Mutations in an antibody Fv against general transcription factor IIH subunit 5

The target is general transcription factor IIH subunit 5 from Boreoeutheria.

Target sequence: MVNVLKGVLIECDPAMKQFLLYLDESNALGKKFIIQDIDDTHVFVIAELVNVLQERVGELMDQNAFSLTQK

Starting heavy (HC) and light (LC) chains, each numbered sequentially: VH: QVQLQESGPGLVKPSETLSLTCTVSGGSVSIYFWSWIRQPPGKGLEWIGYITNSESTYYNPSLKSRVTISVDTAKNQFSLNLNSVTAADTAVYYCARLGGPRYSGNKFILETPVWGQGTPVTVSS VL: DIVMTQSPLSLPVTPGEPASMSCRSSQSLLGRSGFNFLDWYLQKPGQSPQLLIYLASNRASGVSDRFSGSGSGTNFTLKISRVEAEDVGVYYCMQDREKPLTFGPGTKVDIK

Predicted structure:
């Protein structure tokens, strides 16, 4: 059995990058979601979790809508 | 500002279920992550578990399957059930929001943890 | 589980003098982000724990600059530059690198 792990590249500012790393490394959302730390403005995340990230991360932001930019 | 208050019975008989509720005010229980911590008399702190804003739970393996943490968004509360208690479960029980990570104003912000006052629970026949 | 140890377990202090205590973890608390997931709490007699230092070296809001945290990986230190009577209590380190969250056994600070 082969499981293919699909990822999505997220482009974000460095502060958002540190915020996402914090959530992942502390397991704050109850599951890990980062496949690979690319650079200061990019991170590769598990594709199946993108909708969860948009919802849960958005609740930890100011009143502005949270939007993930796919590359 | 967020405030937390524990409520529940102070005395529970052995083998029964300990049930506690934490009421969140000044914020929403649907945001962040909500923990229960306990401290036996004269001893250190033990993290019991938490519930996330997606209602996923993680429990301390030391408490095995005796623990349930749940959330009631309509009442802005989260709760602890600990089954089959013994004298070893006698402690002060705290609810807390330990981590408060946010992204605001293009900055990563960590909100200060908030703890309840603690509620003493005695398990006695 | 990450085991946290603290030393000394009891620390008698004289007001006006410096104090130092240590915390050690059984595994590294350093993430690839560069954060050390180590917090210091003070529990004063009869009170809930209050955060002093987060992520090893950052003072929480409202905490006196007499407190400083340092260290990385598995070895961490909390220092009080000038002890005051209000500093009496039990100091706990806590790790949030892995679940379950674990606390050290505490360092009890008392006036001599």
């Amino acid at each position: 059995m082969v499981n293919v792990l699909k990822g999505v590249l997220i482009e974000c500012d460095p502060a958002m990058k540190q915020f996402l790393l914090y959530l992942d490394e502390s397991n704050a959302l109850g599951k890990k979601f980062i496949i690979q730390d690319i650079d200061d403005t990019h991170v590769f995340v598990i594709a199946e979790l993108v909708n969860v990230l948009q919802e849960r991360v958005g609740e930890l932001m100011d009143q502005n809508a949270f939007s993930l930019t796919q590359k | 500002q967020v405030q937390l208050q524990e409520s529940g019975p102070g005395l529970v008989k052995p083998s029964e279920t300990l049930s506690l509720t934490c009421t969140v005010s000044g914020g929403s229980v649907s945001i962040y992550f909500w923990s229960w911590i306990r401290q036996p008399p004269g001893k250190g702190l033990e993290w019991i578990g938490y519930i996330t804003n997606s209602e996923s739970t993680y429990y301390n393996p030391s408490l095995k399957s005796r623990v349930t943490i749940s959330v009631d968004t309509a009442k802005n509360q989260f709760s602890l059930n600990l089954n089959s208690v013994t004298a070893a479960d006698t402690a002060v029980y705290y609810c807390a929001r330990l981590g408060g990570p946010r992204y605001s104003g293009n900055k990563f912000i960590l909100e200060t943890p908030v703890w309840g006052q603690g509620t003493p629970v005695t398990v006695s026949s | 589980d990450i085991v946290m140890t603290q030393s000394p377990l009891s620390l008698p202090v004289t007001p006006g003098e410096p104090a130092s205590m240590s915390c050690r973890s059984s595994q590294s608390l350093l993430g690839r982000s560069g954060f050390n997931f180590l917090d210091w709490y003070l529990q004063k007699p009869g009170q809930s724990p209050q955060l002093l230092i987060y992520l090893a070296s950052n003072r929480a809001s409202g905490v006196s600059d007499r407190f400083s945290g340092s260290g990385s990986g598995t070895n961490f230190t909390l220092k009080i530059s000038r002890v005051e009577a209000e500093d009496v209590g039990v100091y706990y380190c806590m790790q949030d690198r892995e679940k379950p969250l674990t606390f050290g056994p505490g360092t009890k600070v008392d006036i001599k």

All structures and binding outcomes here are predicted rather than measured.

The first mutant is HC Phe33Gln + LC Arg32Ser. The phenylalanine rests on target Ala28 and Leu29, and the arginine forms salt bridges with target Asp24 and Glu25. Following these mutations, the Fv is predicted to bind more weakly. No reliable pose emerges, so lost packing and charge pairing are only possible causes.

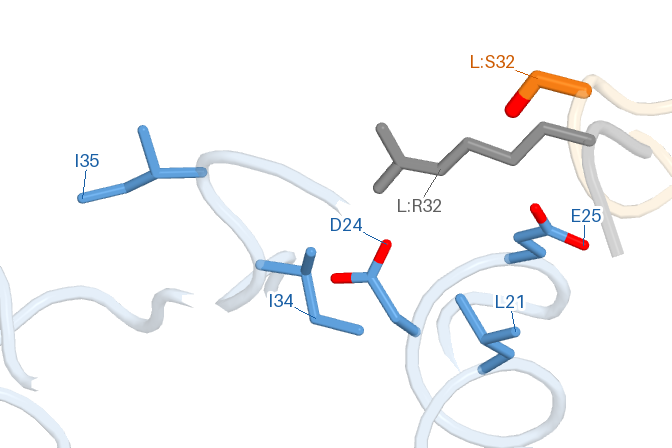
LC Arg32Ser, overlaid on the earlier pose near target Asp24 and Glu25, with the old side chain gray, the new one orange and target residues blue. Throughout, dashed lines are the polar contacts of just the one model drawn; the description keeps to bonds found in a majority of the models.

HC Thr52Val replaces a hydroxyl with a methyl on a CDR-H2 residue touching target Leu29. It would seem that this leaves predicted affinity lower. The mutant's placement is uncertain, leaving the loss unexplained, and the starting design remains the current lead.

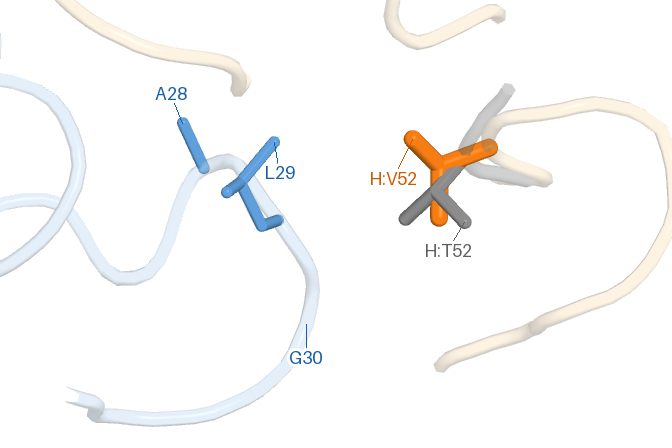
HC Thr52Val, overlaid on the earlier pose beside target Ala28, Leu29 and Gly30.

In HC Ser54Tyr + LC Ser33Leu, the HC serine lies against target Arg56, while the LC serine touches target Leu21 and hydrogen-bonds to Glu25. The pair seems to hurt modelled binding. The new contacts are unresolved, but both replacements are bulkier, and leucine has no hydroxyl to offer the glutamate.

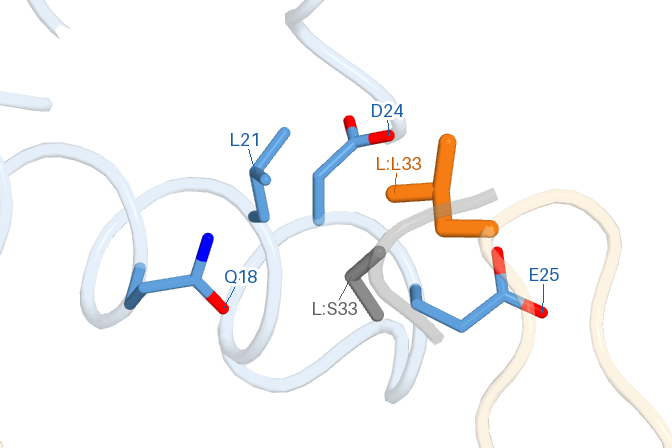
LC Ser33Leu with target Gln18, Leu21, Asp24 and Glu25.

HC Gly100Ala + LC Arg32Ser alters a CDR-H3 glycine with no steady target contact and again removes the arginine paired with target Asp24 and Glu25. Predicted binding is stronger, and this mutant becomes the current lead. LC Ser32 hydrogen-bonds to target Glu25 through backbone and side chain, while HC Arg102 loses its salt bridge to target Asp62. The alanine makes no steady contact and may stiffen its loop, although neither mutation is tested alone.

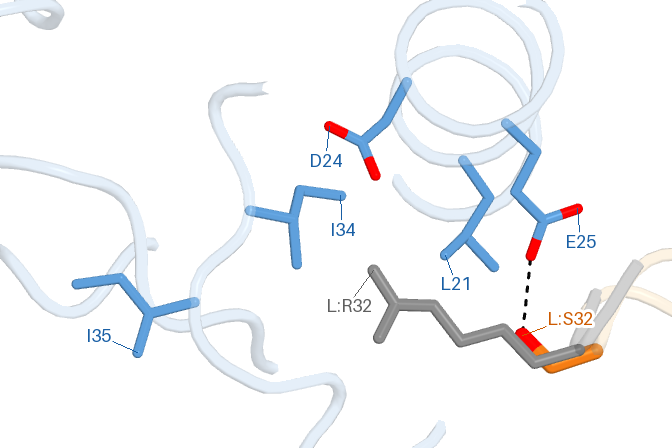
LC Arg32Ser with target Leu21, Asp24 and Glu25.

HC Tyr32Met + LC Leu55Met replaces side chains that sit against target Leu60 and Tyr22, respectively. Computed affinity appears far lower, with no dependable pose. Flexible methionines may fit these hydrophobic surfaces less well than a ring and a branched chain do.

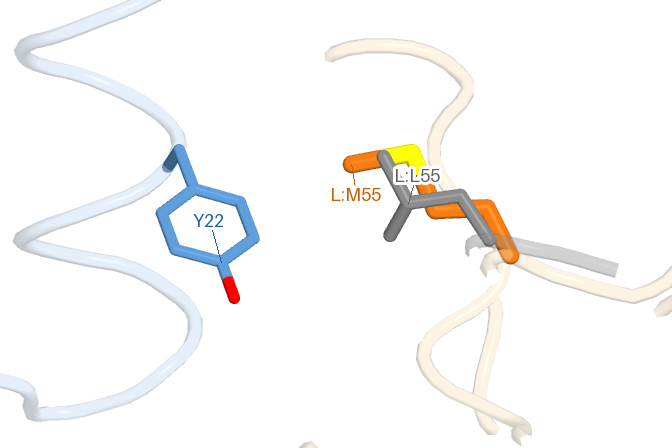
LC Leu55Met beside target Tyr22.

HC Phe33Gln + HC Thr52Val revisits the phenylalanine on target Ala28 and Leu29 and the threonine on Leu29. The combination seems to help predicted binding and is carried forward. HC Gln33 hydrogen-bonds to the backbone of target Ser26 and Asn27, HC Val52 covers target Leu29 and Gly30, and the HC Arg102 salt bridge returns. An amide plausibly suits this exposed backbone. Both mutations appeared earlier in mutants predicted to be weaker, so their value seems to depend on each other or on the background.

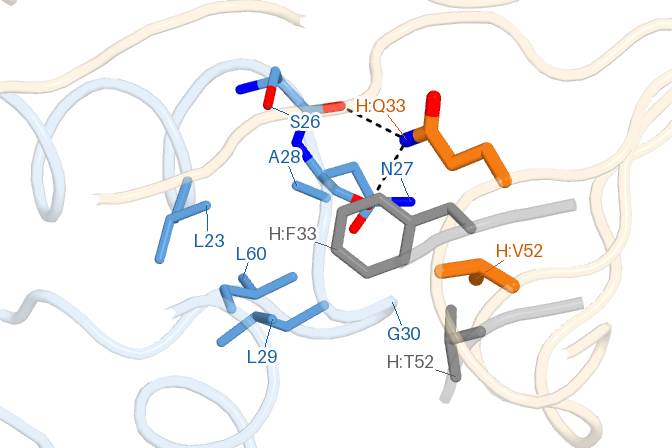
HC Phe33Gln + HC Thr52Val with target Ser26 through Gly30.

Next is HC Tyr103Asp + LC Phe35Trp. The tyrosine lies among target Ala15, Met16, Phe19 and Met61 and hydrogen-bonds to Asp13, and the phenylalanine meets target Tyr22. Following these mutations, the Fv is expected to bind far more weakly. It cannot be placed reliably, but a carboxylate in a hydrophobic pocket near an aspartate is a likely liability.

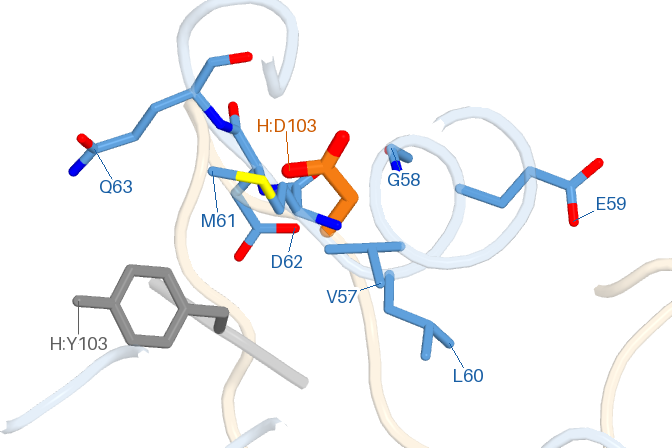
HC Tyr103Asp, overlaid on the earlier pose near target Leu60, Met61 and Asp62.

LC Ser32Asp + LC Phe37Val changes a serine whose backbone bonds to target Glu25 and a ring spanning target Tyr22, Glu25 and Ser26. This appears to leave predicted affinity much lower. The aspartate sits near the like-charged glutamate, and the valine only grazes target Tyr22. The pose shifts, and LC Phe35 and LC Leu55 also leave that tyrosine. Repulsion and lost packing probably both contribute.

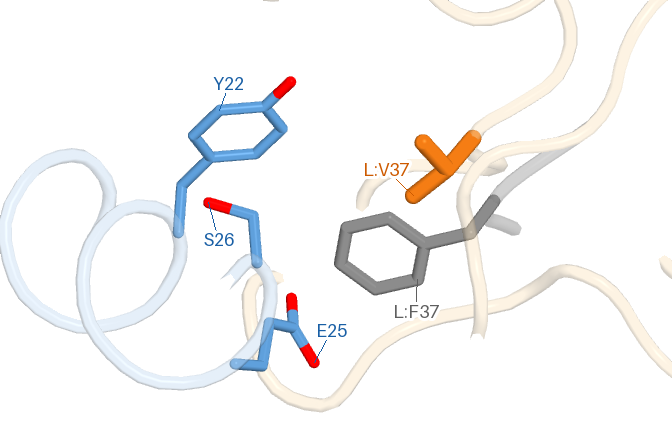
LC Phe37Val with target Tyr22, Glu25 and Ser26.

In LC Gly31Leu + LC Ser33Thr, the glycine just reaches target Glu25, while the serine bonds to it and touches target Leu21. The pair seems to hurt modelled binding badly. No trustworthy pose shows why, though this stretch of CDR-L1 may lack room for branched side chains.

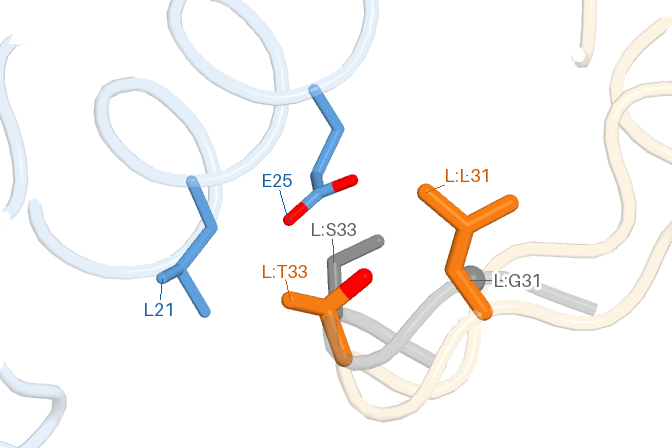
LC Gly31Leu + LC Ser33Thr with target Leu21 and Glu25.

HC Pro101Ser + LC Phe35Arg + LC Phe37Leu + LC Lys99Asn replaces a proline and phenylalanines that all contact target Tyr22, plus a lysine brushing target Asn27. The resulting Fv is predicted to bind far more weakly. Its geometry is uncertain, but stripping the rings from around that tyrosine is a plausible cause.

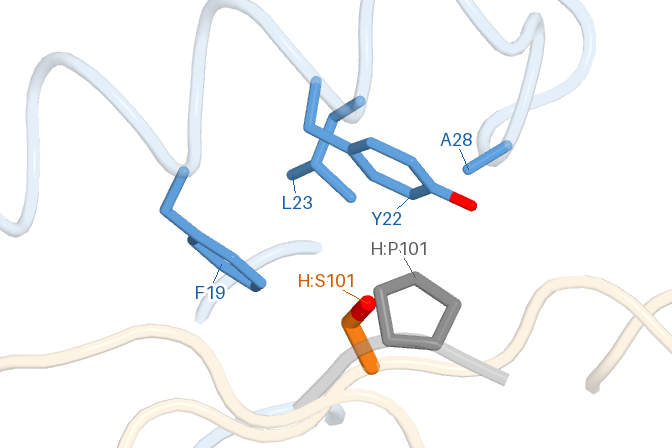
HC Pro101Ser, overlaid on the earlier pose near target Phe19, Tyr22 and Leu23.

HC Gly99Gln adds a side chain where CDR-H3 skims target Tyr22. Computed affinity appears higher, and the mutation joins the current lead. The glutamine also makes only marginal contact in this model, so the contacts do not explain the gain.

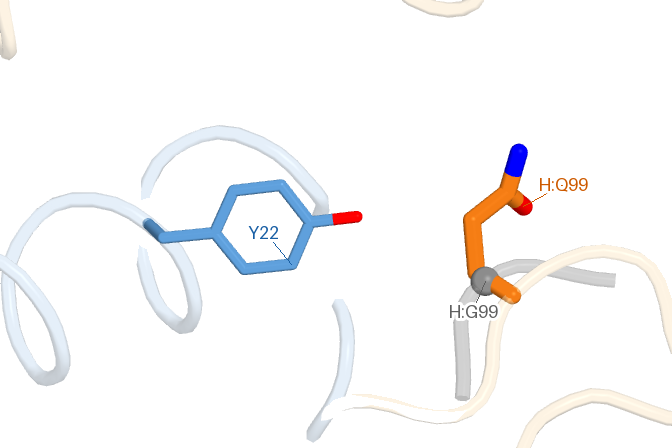
HC Gly99Gln beside target Tyr22.

HC Ile109Ser changes a CDR-H3 residue with no lasting target contact. It seems neutral for predicted binding and is not adopted. The serine likewise stays off the target, and new hydrogen bonds elsewhere, to target Glu59 and Gln18, bring no evident benefit.

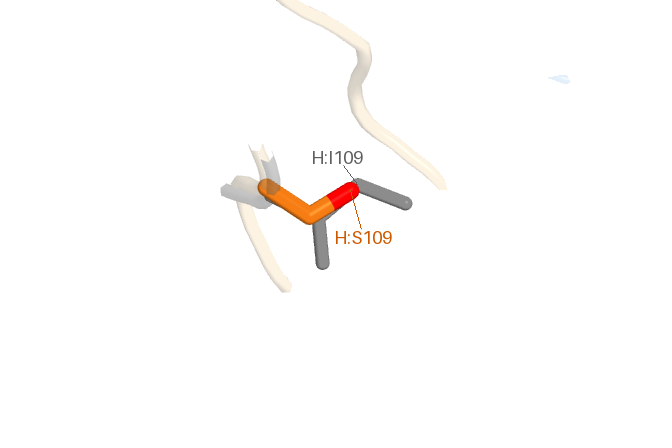
HC Ile109Ser, with no target residue close enough to draw.

HC Val29Ile + HC Tyr103Phe + HC Ile109Ser + LC Lys99Pro follows. The tyrosine occupies the hydrophobic pocket and bonds to the backbone of target Met16, the lysine brushes target Asn27, and the other residues have no steady contact. With these mutations, predicted binding is stronger, and all four are kept. HC Phe103 gives up the Met16 bond but retains the pocket packing and a backbone bond to target Leu60, suggesting that the hydroxyl is dispensable. The other new residues stay off the target, while HC Pro101 gains contact with target Phe19 and LC Phe35 with target Gln18. No single mutation can be credited.

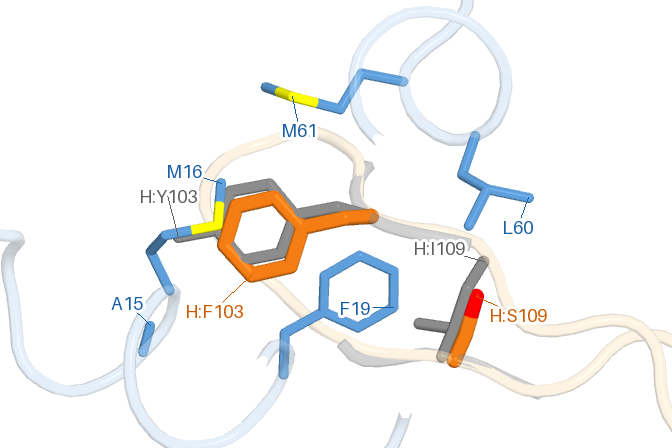
HC Tyr103Phe + HC Ile109Ser with target Ala15, Met16, Phe19, Leu60 and Met61.

HC Tyr50Ile + HC Phe108Pro removes a tyrosine bonded to target Asn27 and a ring lying on target Phe19 and Tyr22. It would seem that modelled affinity falls sharply. The isoleucine makes no steady contact, and the proline keeps only target Phe19, while HC Gln99 loses a hydrogen bond it makes to target Tyr22 in the current lead. Both replacements probably lack the necessary reach, and proline may also distort CDR-H3.

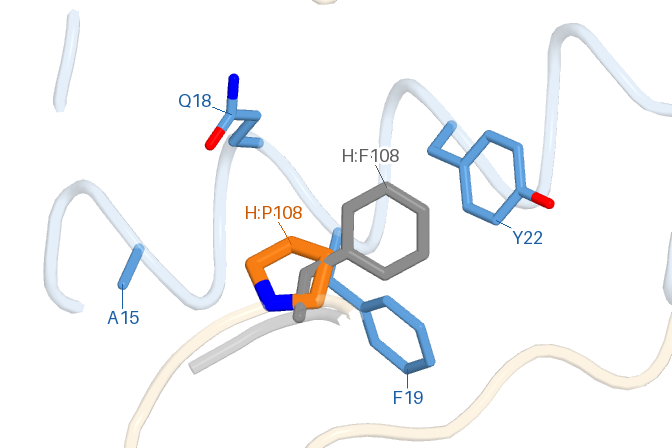
HC Phe108Pro with target Ala15, Gln18, Phe19 and Tyr22.

HC Phe103His + LC Phe35Trp exchanges the pocket ring and the ring against target Gln18 and Tyr22. This seems to hurt predicted binding. The histidine stays in the pocket but loses target Ala15, and the tryptophan trades the old packing for a hydrogen bond to target Gln18. New polar contacts apparently do not repay the lost hydrophobic ones.

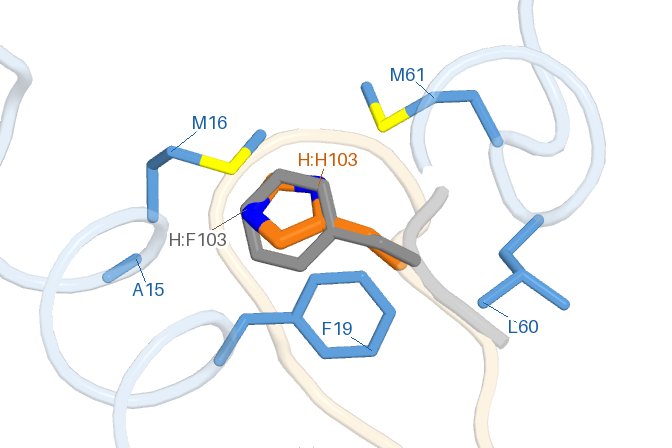
HC Phe103His with target Ala15, Met16, Phe19, Leu60 and Met61.

In HC Tyr58His + LC Ser33Arg, the tyrosine covers target Asn27 and Gly30 and bonds to the latter's backbone, while the serine hydroxyl bonds to target Glu25. Following these mutations, the Fv is expected to bind more weakly. The histidine scarcely reaches target Asn27, and the arginine gains a salt bridge to target Asp24 but loses the side-chain bond to Glu25. HC Glu55 also loses its salt bridge to target Arg56, so the losses probably outweigh the new ion pair.

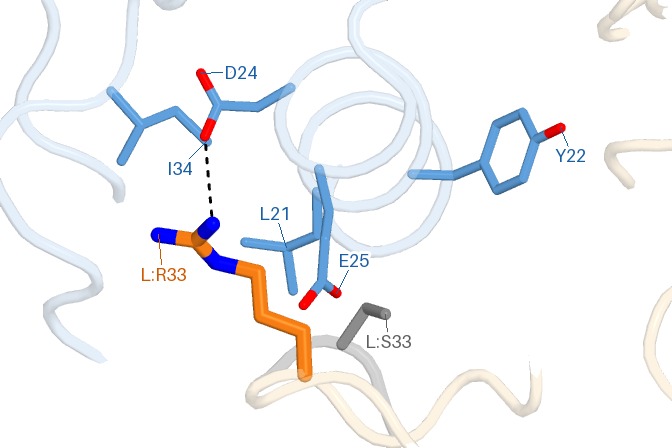
LC Ser33Arg with target Leu21, Tyr22, Asp24 and Glu25.

The best design carries HC Val29Ile + Phe33Gln + Thr52Val + Gly99Gln + Gly100Ala + Tyr103Phe + Ile109Ser and LC Arg32Ser + Lys99Pro. It is predicted to bind far more strongly than the starting Fv, with a confidently modelled interface.

Final sequence: VH: QVQLQESGPGLVKPSETLSLTCTVSGGSISIYQWSWIRQPPGKGLEWIGYIVNSESTYYNPSLKSRVTISVDTAKNQFSLNLNSVTAADTAVYYCARLQAPRFSGNKFSLETPVWGQGTPVTVSS VL: DIVMTQSPLSLPVTPGEPASMSCRSSQSLLGSSGFNFLDWYLQKPGQSPQLLIYLASNRASGVSDRFSGSGSGTNFTLKISRVEAEDVGVYYCMQDREPPLTFGPGTKVDIK

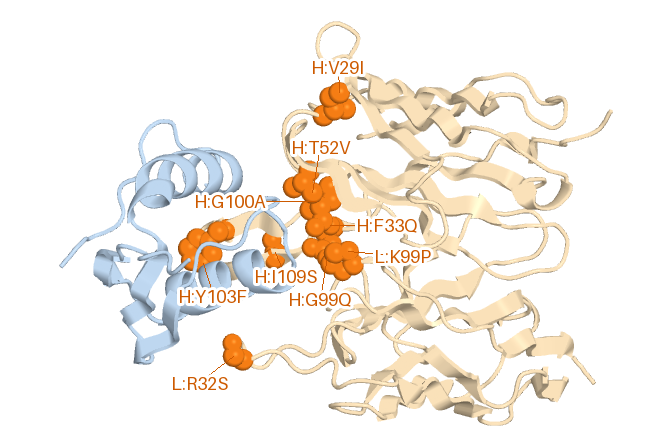
The final complex, with the target pale blue, the binder pale orange and side chains that differ from the start as orange spheres.

The predictions favor a hydrophobic center with polar contacts around it. HC 103 suits an aromatic ring, phenylalanine in the best design, in the pocket of target Ala15, Met16, Phe19 and Met61. Target Tyr22 is best kept enclosed by HC Pro101, Phe108 and Leu110 and LC Phe35, Phe37 and Leu55, with glutamine favored over glycine at HC 99. Target Ser26 through Gly30 suits hydrogen bonds from HC Gln33, Tyr50 and Tyr58, and packing from HC Val52 when accompanied by that glutamine. Serines at LC 32 and 33 serve target Glu25, HC Tyr32 covers target Leu60, and HC Glu55 and Arg102 pair with target Arg56 and Asp62.

The predictions disfavor acidic residues in the pocket or beside target Glu25, larger side chains at LC 31 and 33, and replacement of the rings around target Tyr22 and Asn27. These warnings come from combined mutations, so they apply more firmly to each region than to any single position.